Side-chain replacements in a minibinder against an SH3 domain-containing protein

Target, an SH3 domain-containing protein: MKTEFGLNQKVVCADGFTMSVQANANAYSSPKITGAPVYTEVEIGFPSAKEELLMAWCDDPGDPTGTVYGYVPAQVVVNVIAKHGGMVEGDVPAGIAPIRASSR

Starting binder: MNFKNVKEMIKFVLKNLGKLVKVELELESYIEEGDYSKAEFEYNGTKYIIIVEGKNVTVELEGNMKDELEAKHIKVYIKRQLEPLL

Predicted complex (target, then binder):
Amino acid sequence: MKTEFGLNQKVVCADGFTMSVQANANAYSSPKITGAPVYTEVEIGFPSAKEELLMAWCDDPGDPTGTVYGYVPAQVVVNVIAKHGGMVEGDVPAGIAPIRASSR
Amino acid sequence: MNFKNVKEMIKFVLKNLGKLVKVELELESYIEEGDYSKAEFEYNGTKYIIIVEGKNVTVELEGNMKDELEAKHIKVYIKRQLEPLL
């Protein structure tokens, strides 16, 4: 559920991996506009474990689970979700494919 | 925009954050000594402790966070908005 702060619900993947995926005027996203119809880059925050696919965009490599990742390309986000078995919960910004995990 | 001191910079950031979360945010305490400043406010069950040392901003979180993800993003927002003003 989004607040007026504009946060998407945390993504939870089938294998238990979680991450925040945000794009708005206050996020490290492209465009930096709230409500854009398509985002090409997004902000990842506070992944539940170190994810090597994201490290190139990491703001603090010494604390990979306690930091944010800026301007992460949409396809990289899709690849992370797919690696972890697809989404079971949460939201992604417009332009990011919400690959869903198969129920059973 | 020109700010008189660190306290006014922090108030400006909190005013803008308050517009985003739809709540008026006020400092509960403020201490300043030399290049060190410490400000505190509370929102949605979390106490935010903003520490400014020269140009460095640290935000600590305390309390029974109702929304842990929101609190973490507010921490990043405060640091992101305040650092360029210093």

All structures and outcomes below were computed predictions, and none was confirmed by experiment.

Trial 1. The binder variant carrying Lys72Tyr and Arg80Ile was predicted to bind far less strongly than the starting design, which remained the working design. In the binder's second helix, Lys72 had rested against target Phe46, while Arg80 had formed a salt bridge with target Glu43 and hydrogen bonds to target Tyr28 and the Asn26 backbone. Isoleucine cannot supply those polar bonds, a plausible cost, but the variant could not be placed reliably.

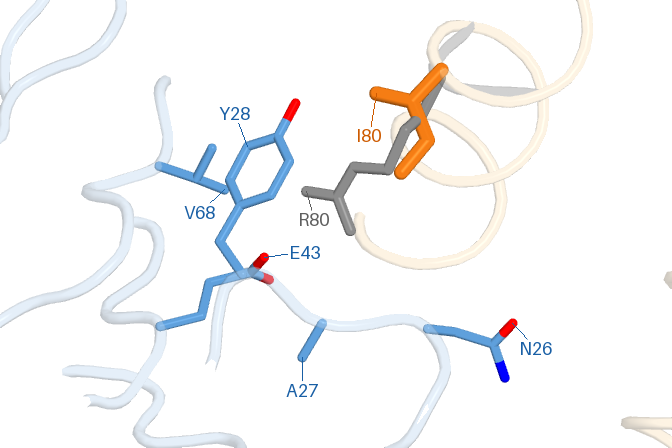
Arg80Ile overlaid on the earlier pose, with the old side chain gray, the new one orange, and target residues including Asn26, Tyr28 and Glu43 blue. These views use one predicted model apiece and draw its polar contacts as dashes; a bond that most other predictions lack is treated as absent in the text.

Trial 2. Calculations indicated that Leu69Ile with Tyr77Ala strongly disfavored complex formation, and both were dropped. On the second helix, Leu69 had touched target Lys10 and Ser20, and Tyr77 target Phe5 and Asn26. No dependable complex emerged, so either the lost aromatic ring or isoleucine's different branching could have been responsible.

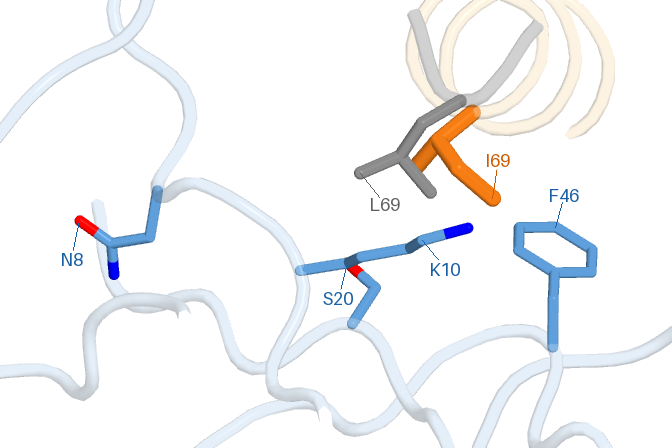
Leu69Ile beside target Lys10, Ser20 and Phe46.

Trial 3. Introduced into the working design, Lys22Val and Tyr77Pro greatly loosened predicted binding and were discarded. Binder loop residue Lys22 had only grazed target Glu4. Proline removed the ring that had met target Phe5 and Asn26 and may also have distorted the helix, although the binding geometry was too uncertain to tell.

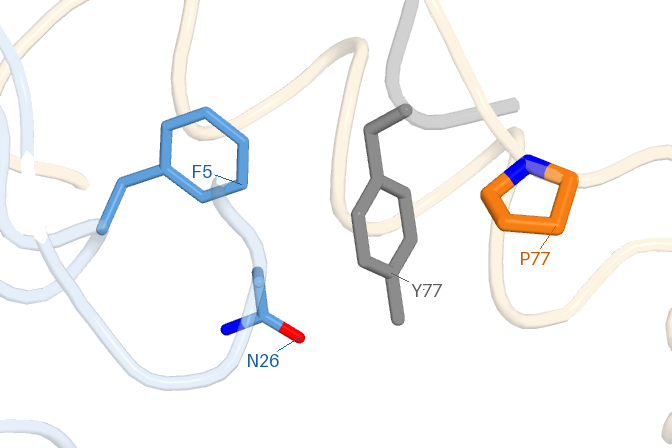
Tyr77Pro overlaid on the earlier pose, near target Phe5 and Asn26.

Trial 4. The Leu20Thr and His73Trp variant was predicted to bind more strongly and became the working design. In the first helix, Thr20 kept leucine's contact with target Phe5. In the second, Trp73 retained histidine's contacts with target Phe5, Leu7 and Phe46 and its hydrogen bond to Ser20, and also reached Gln22, Glu43, Ile44, Gly45 and Val68. Binder Val76 lost touch with target Val68. The larger indole probably filled this surface better, though neither replacement was tested alone.

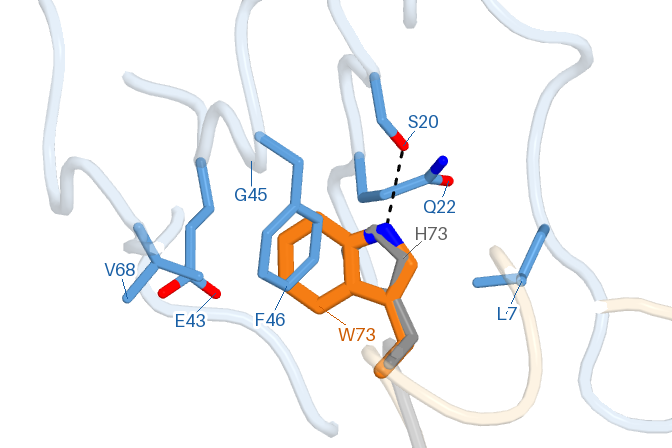
His73Trp among target Ser20, Gln22, Glu43, Phe46 and Val68.

Trial 5. Ile31Glu with Trp73Phe was calculated to disfavor the complex heavily, and neither was kept. Ile31, in the binder's first strand, had made no consistent target contact, and the variant had no trustworthy placement. Phenylalanine lacks the indole's reach and hydrogen-bond donor, while a new charge in the strand might have unsettled the fold.

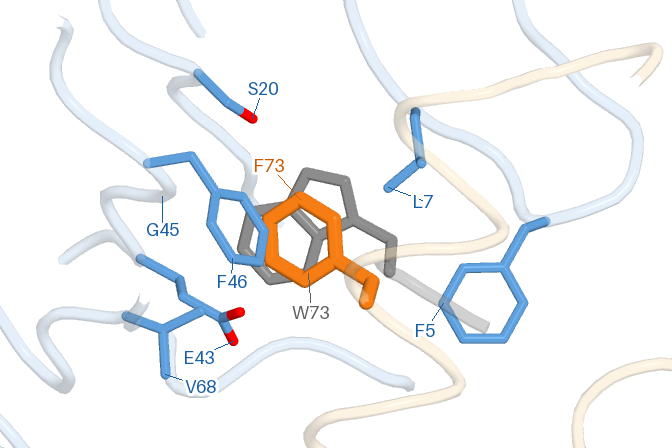
Trp73Phe near target Leu7, Ser20, Phe46 and Val68.

Trial 6. Together, Val21Lys and Arg80Tyr sharply weakened modelled binding and were set aside. Val21, in the first helix, had lain against target Phe5. With no reliable structure to inspect, both a charge beside that ring and the loss of arginine's salt bridge to target Glu43 remained possible causes.

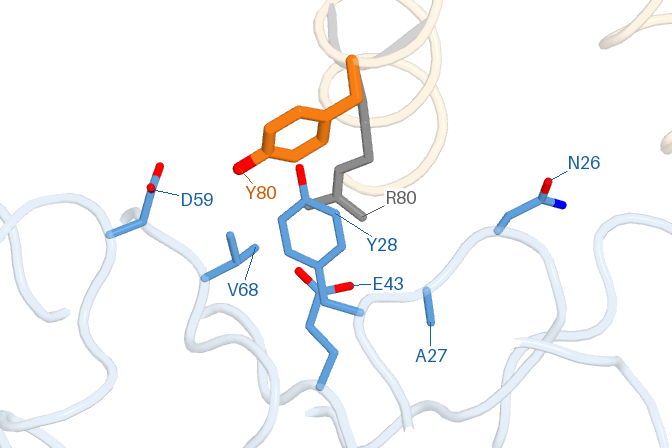
Arg80Tyr overlaid on the earlier pose, near target Asn26, Tyr28 and Glu43.

Trial 7. The Thr20Lys and Lys72Asp variant was predicted to bind less strongly than the working design and was not kept. Binder Lys20 still met target Phe5 and added Asn26, binder Asp72 stayed against target Phe46, and binder Val76 regained target Val68. These contacts did not explain the decline, though aspartate's low helix propensity may have contributed.

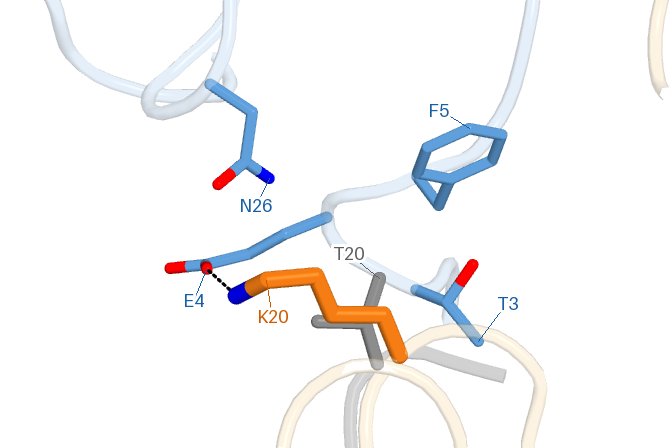
Thr20Lys beside target Phe5 and Asn26.

Trial 8. Calculations indicated that Lys22Glu with Arg80Tyr disfavored complex formation, so the working design stood. Binder Glu22 lost the salt bridge that lysine had by then formed with target Glu4. Binder Tyr80 lay against target Tyr28 and Val68 and hydrogen-bonded to Asp59, but gave up arginine's polar bonds to Asn26, Tyr28 and Glu43. New contacts elsewhere, including binder Thr20 shifting from target Phe5 to Asn26, apparently did not compensate.

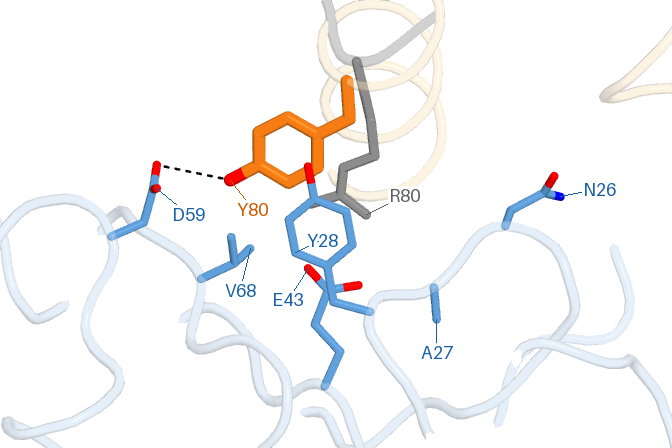
Arg80Tyr among target Tyr28, Glu43, Asp59 and Val68.

Trial 9. On its own, Trp73Tyr greatly loosened predicted binding, and tryptophan was retained. Tyrosine preserved the hydrogen bond to target Ser20 but no longer reached Glu43, Ile44, Gly45 or Val68. This isolated replacement suggested that an aromatic ring with a hydrogen bond was insufficient, and that the breadth of the indole mattered.

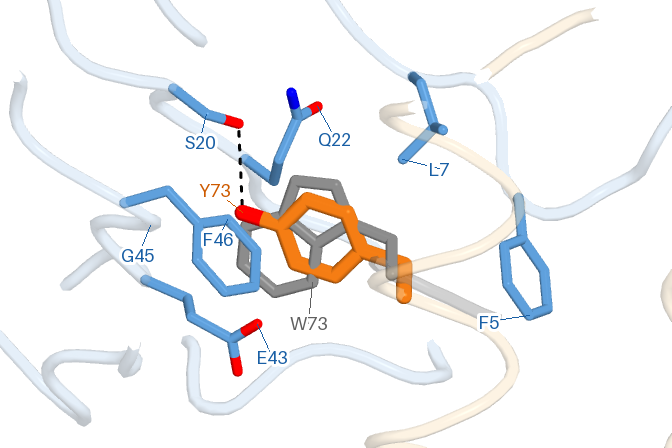
Trp73Tyr near target Ser20, Gln22, Glu43 and Phe46.

Trial 10. The Leu69Arg variant was predicted to bind far less strongly and was discarded. Leucine had sat against Ser20 on a target strand, whereas arginine turned to target Leu7 and hydrogen-bonded to the Asn8 backbone. A long, charged side chain probably suited this spot poorly, perhaps because target Lys10 lay nearby.

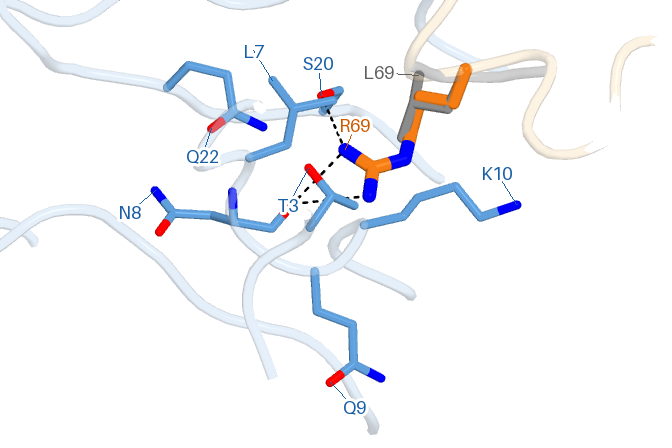
Leu69Arg near target Leu7, Asn8, Lys10 and Ser20.

Trial 11. In the calculations, Lys72Ile with Arg80Ile strongly disfavored association, and neither was carried forward. No credible arrangement showed whether binder Ile72 still met target Phe46. Every variant lacking Arg80 had fared worse, which pointed to its polar bonds around target Glu43, although each had also carried another replacement.

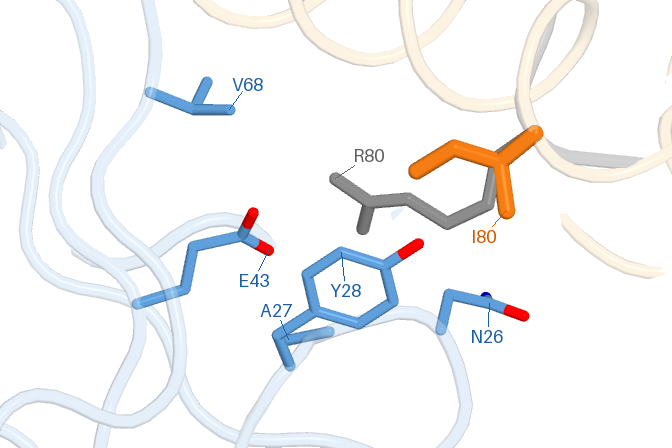
Arg80Ile overlaid on the earlier pose, beside target Asn26, Tyr28 and Glu43.

Trial 12. Built into the working design, Lys22Ser and Tyr43Trp left predicted binding about the same and were not adopted. Binder Ser22 lost the salt bridge to target Glu4. Trp43, in the binder's second strand, leaned on that glutamate, where tyrosine had made no lasting contact, and binder Glu70 gained a hydrogen bond to the target Phe5 backbone. The changes either offset each other or mattered little.

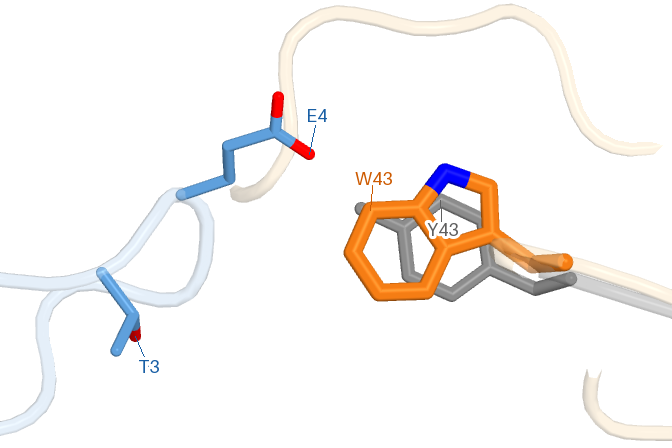
Binder Tyr43Trp beside target Thr3 and Glu4.

Trial 13. The Lys22Ala and Leu69Met variant was predicted to bind about as strongly as the working design, which stayed unchanged. Binder Ala22 only brushed target Glu4, again suggesting a dispensable salt bridge. Binder Met69 touched target Ser20 and Lys10, so a flexible, nonpolar side chain seemed an adequate substitute for leucine.

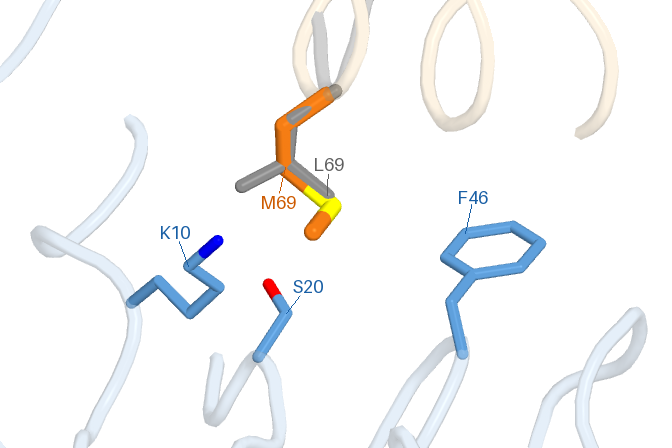
Leu69Met beside target Lys10, Ser20 and Phe46.

Trial 14. Calculations indicated that Ile74Phe favored complex formation, and it entered the working design. This second-helix isoleucine had rested on target Phe5, yet phenylalanine only skimmed target Leu7. Binder Thr20 and Tyr77 both left target Phe5, and Thr20 gained contact with target Asn24 and hydrogen bonds to Asn26 and Thr34. The ring's own contacts did not explain the gain, which may have come from this rearrangement.

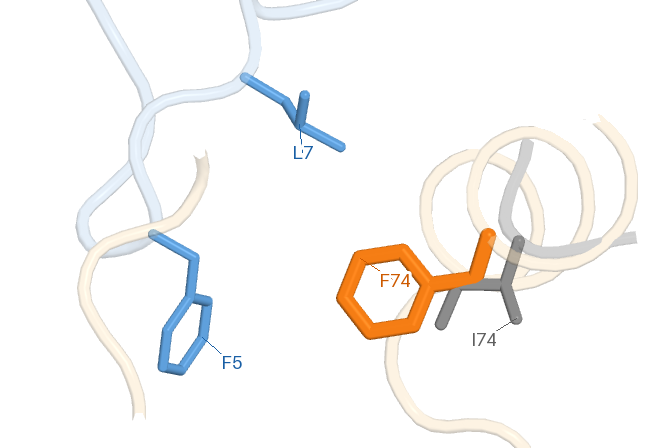
Ile74Phe near target Phe5 and Leu7.

Trial 15. Adding Leu69Lys and Val76Leu severely weakened modelled binding, and both were dropped. Binder Leu69 had been nestled against target Lys10, Ser20 and Phe46, while Val76, further along the helix, had lightly touched target Phe46 and Val68. The variant's placement was unreliable. A positive charge at binder position 69 may again have been costly, though the bulkier Leu76 could not be excluded.

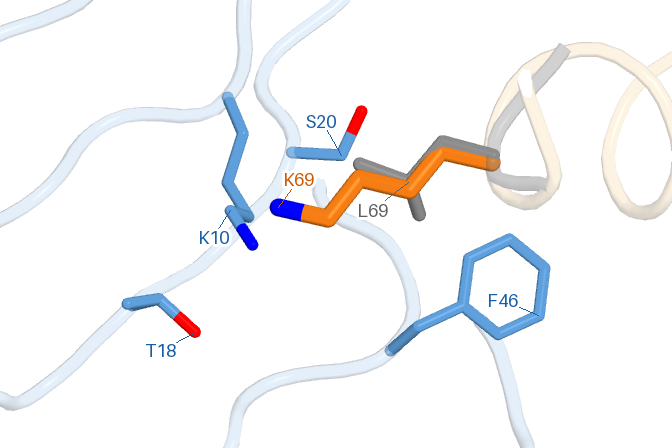
Leu69Lys overlaid on the earlier pose, near target Lys10, Ser20 and Phe46.

Trial 16. The Lys22Gly and Trp73Tyr variant was predicted to bind much less strongly and was rejected. Binder Gly22 lost lysine's faint contact with target Phe5. Binder Tyr73 hydrogen-bonded to target Ser20 and the Gly45 backbone but left Glu43, Ile44 and Val68, and binder Leu69 slipped off target Lys10 and Phe46. As in trial 9, hydrogen bonding seemed unable to replace the indole's packing.

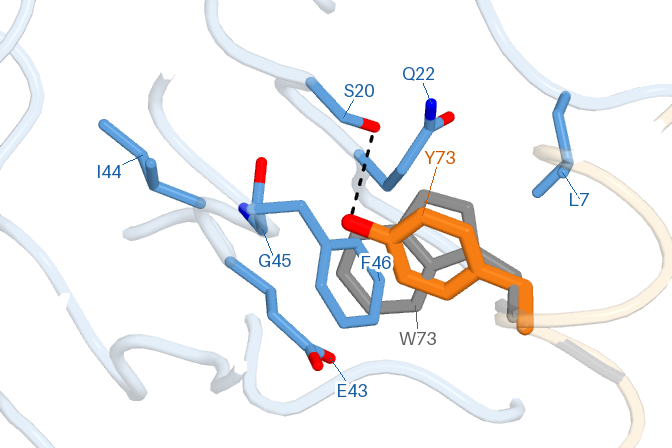
Trp73Tyr among target Ser20, Gln22, Gly45 and Phe46.

Trial 17. Tyr43Leu with Leu69Gly was computed to disfavor the complex strongly, leaving the working design as it was. Binder Tyr43 had by then settled against target Phe5. Glycine removed the side chain that had met target Lys10, Ser20 and Phe46, and it tends to destabilize helices. No dependable structure emerged, and either replacement could have contributed.

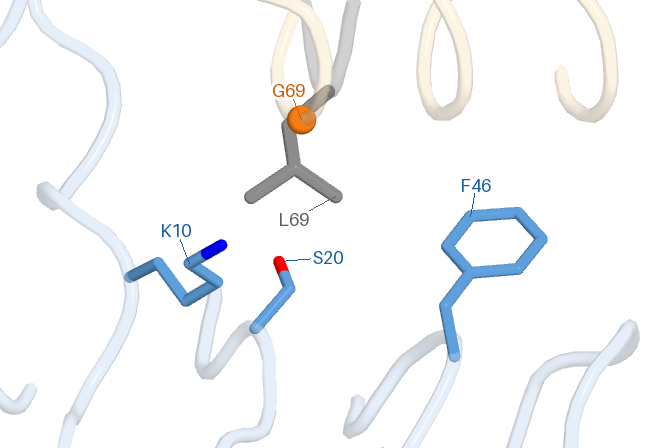
Leu69Gly near target Lys10, Ser20 and Phe46.

Trial 18. Introduced together, Thr20Leu and Lys22Arg tightened predicted binding and were kept. The restored binder Leu20 gave up threonine's hydrogen bonds to target Asn26 and Thr34, kept contact with Asn24, added Leu7, and formed a backbone-to-backbone hydrogen bond with target Gly6. Binder Arg22 lay against target Phe5, which lysine had only grazed, and binder Val76 closed on target Val68. Nonpolar packing and arginine's tendency to stack on aromatic rings could both have helped.

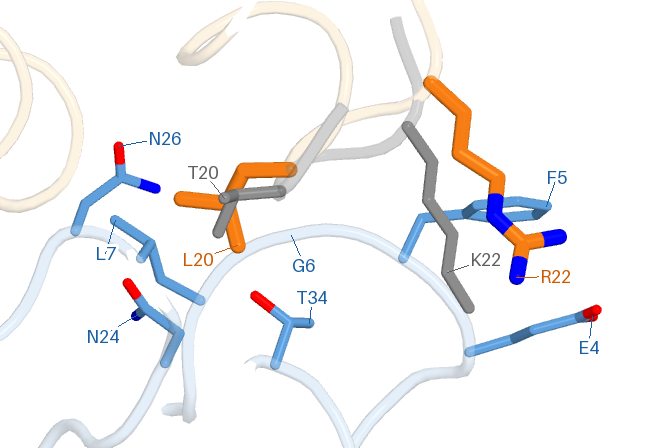
Thr20Leu and Lys22Arg near target Phe5, Gly6, Leu7 and Asn24.

The best design overall came from trial 18: MNFKNVKEMIKFVLKNLGKLVRVELELESYIEEGDYSKAEFEYNGTKYIIIVEGKNVTVELEGNMKDELEAKWFKVYIKRQLEPLL

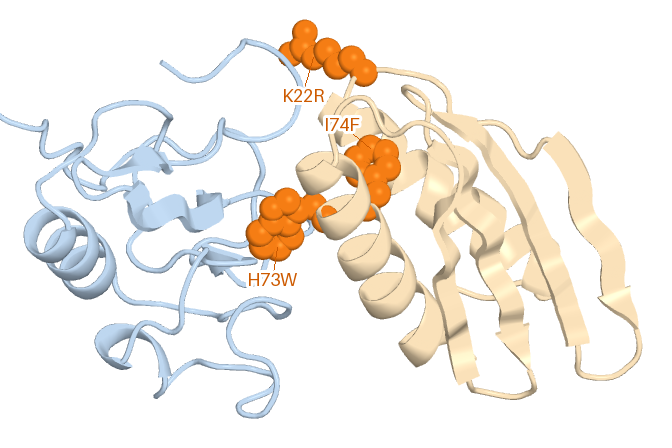
The final complex, with the target pale blue, the binder pale orange, and side chains that differ from the start as orange spheres.

This design differed from the start by Lys22Arg, His73Trp and Ile74Phe, and was predicted to bind far more strongly, with a confidently modelled interface.

The predictions favored an interface carried by the binder's second helix. The clearest preference was tryptophan at 73, hydrogen-bonded to target Ser20 and spread over Gln22, Glu43 through Phe46, and Val68. Binder position 69 suited leucine or methionine, and 74 favored phenylalanine over isoleucine, probably indirectly. Paired replacements supported keeping binder Arg80 for its bonds to target Asn26, Tyr28 and Glu43, and binder Tyr77 beside target Asn26. With Phe74 present, binder Leu20 and Arg22 together suited the target loop from Phe5 to Leu7. The predictions argued against smaller rings at 73 and a positive charge at 69 and, less directly, against replacing Arg80 or putting glycine or proline in this helix.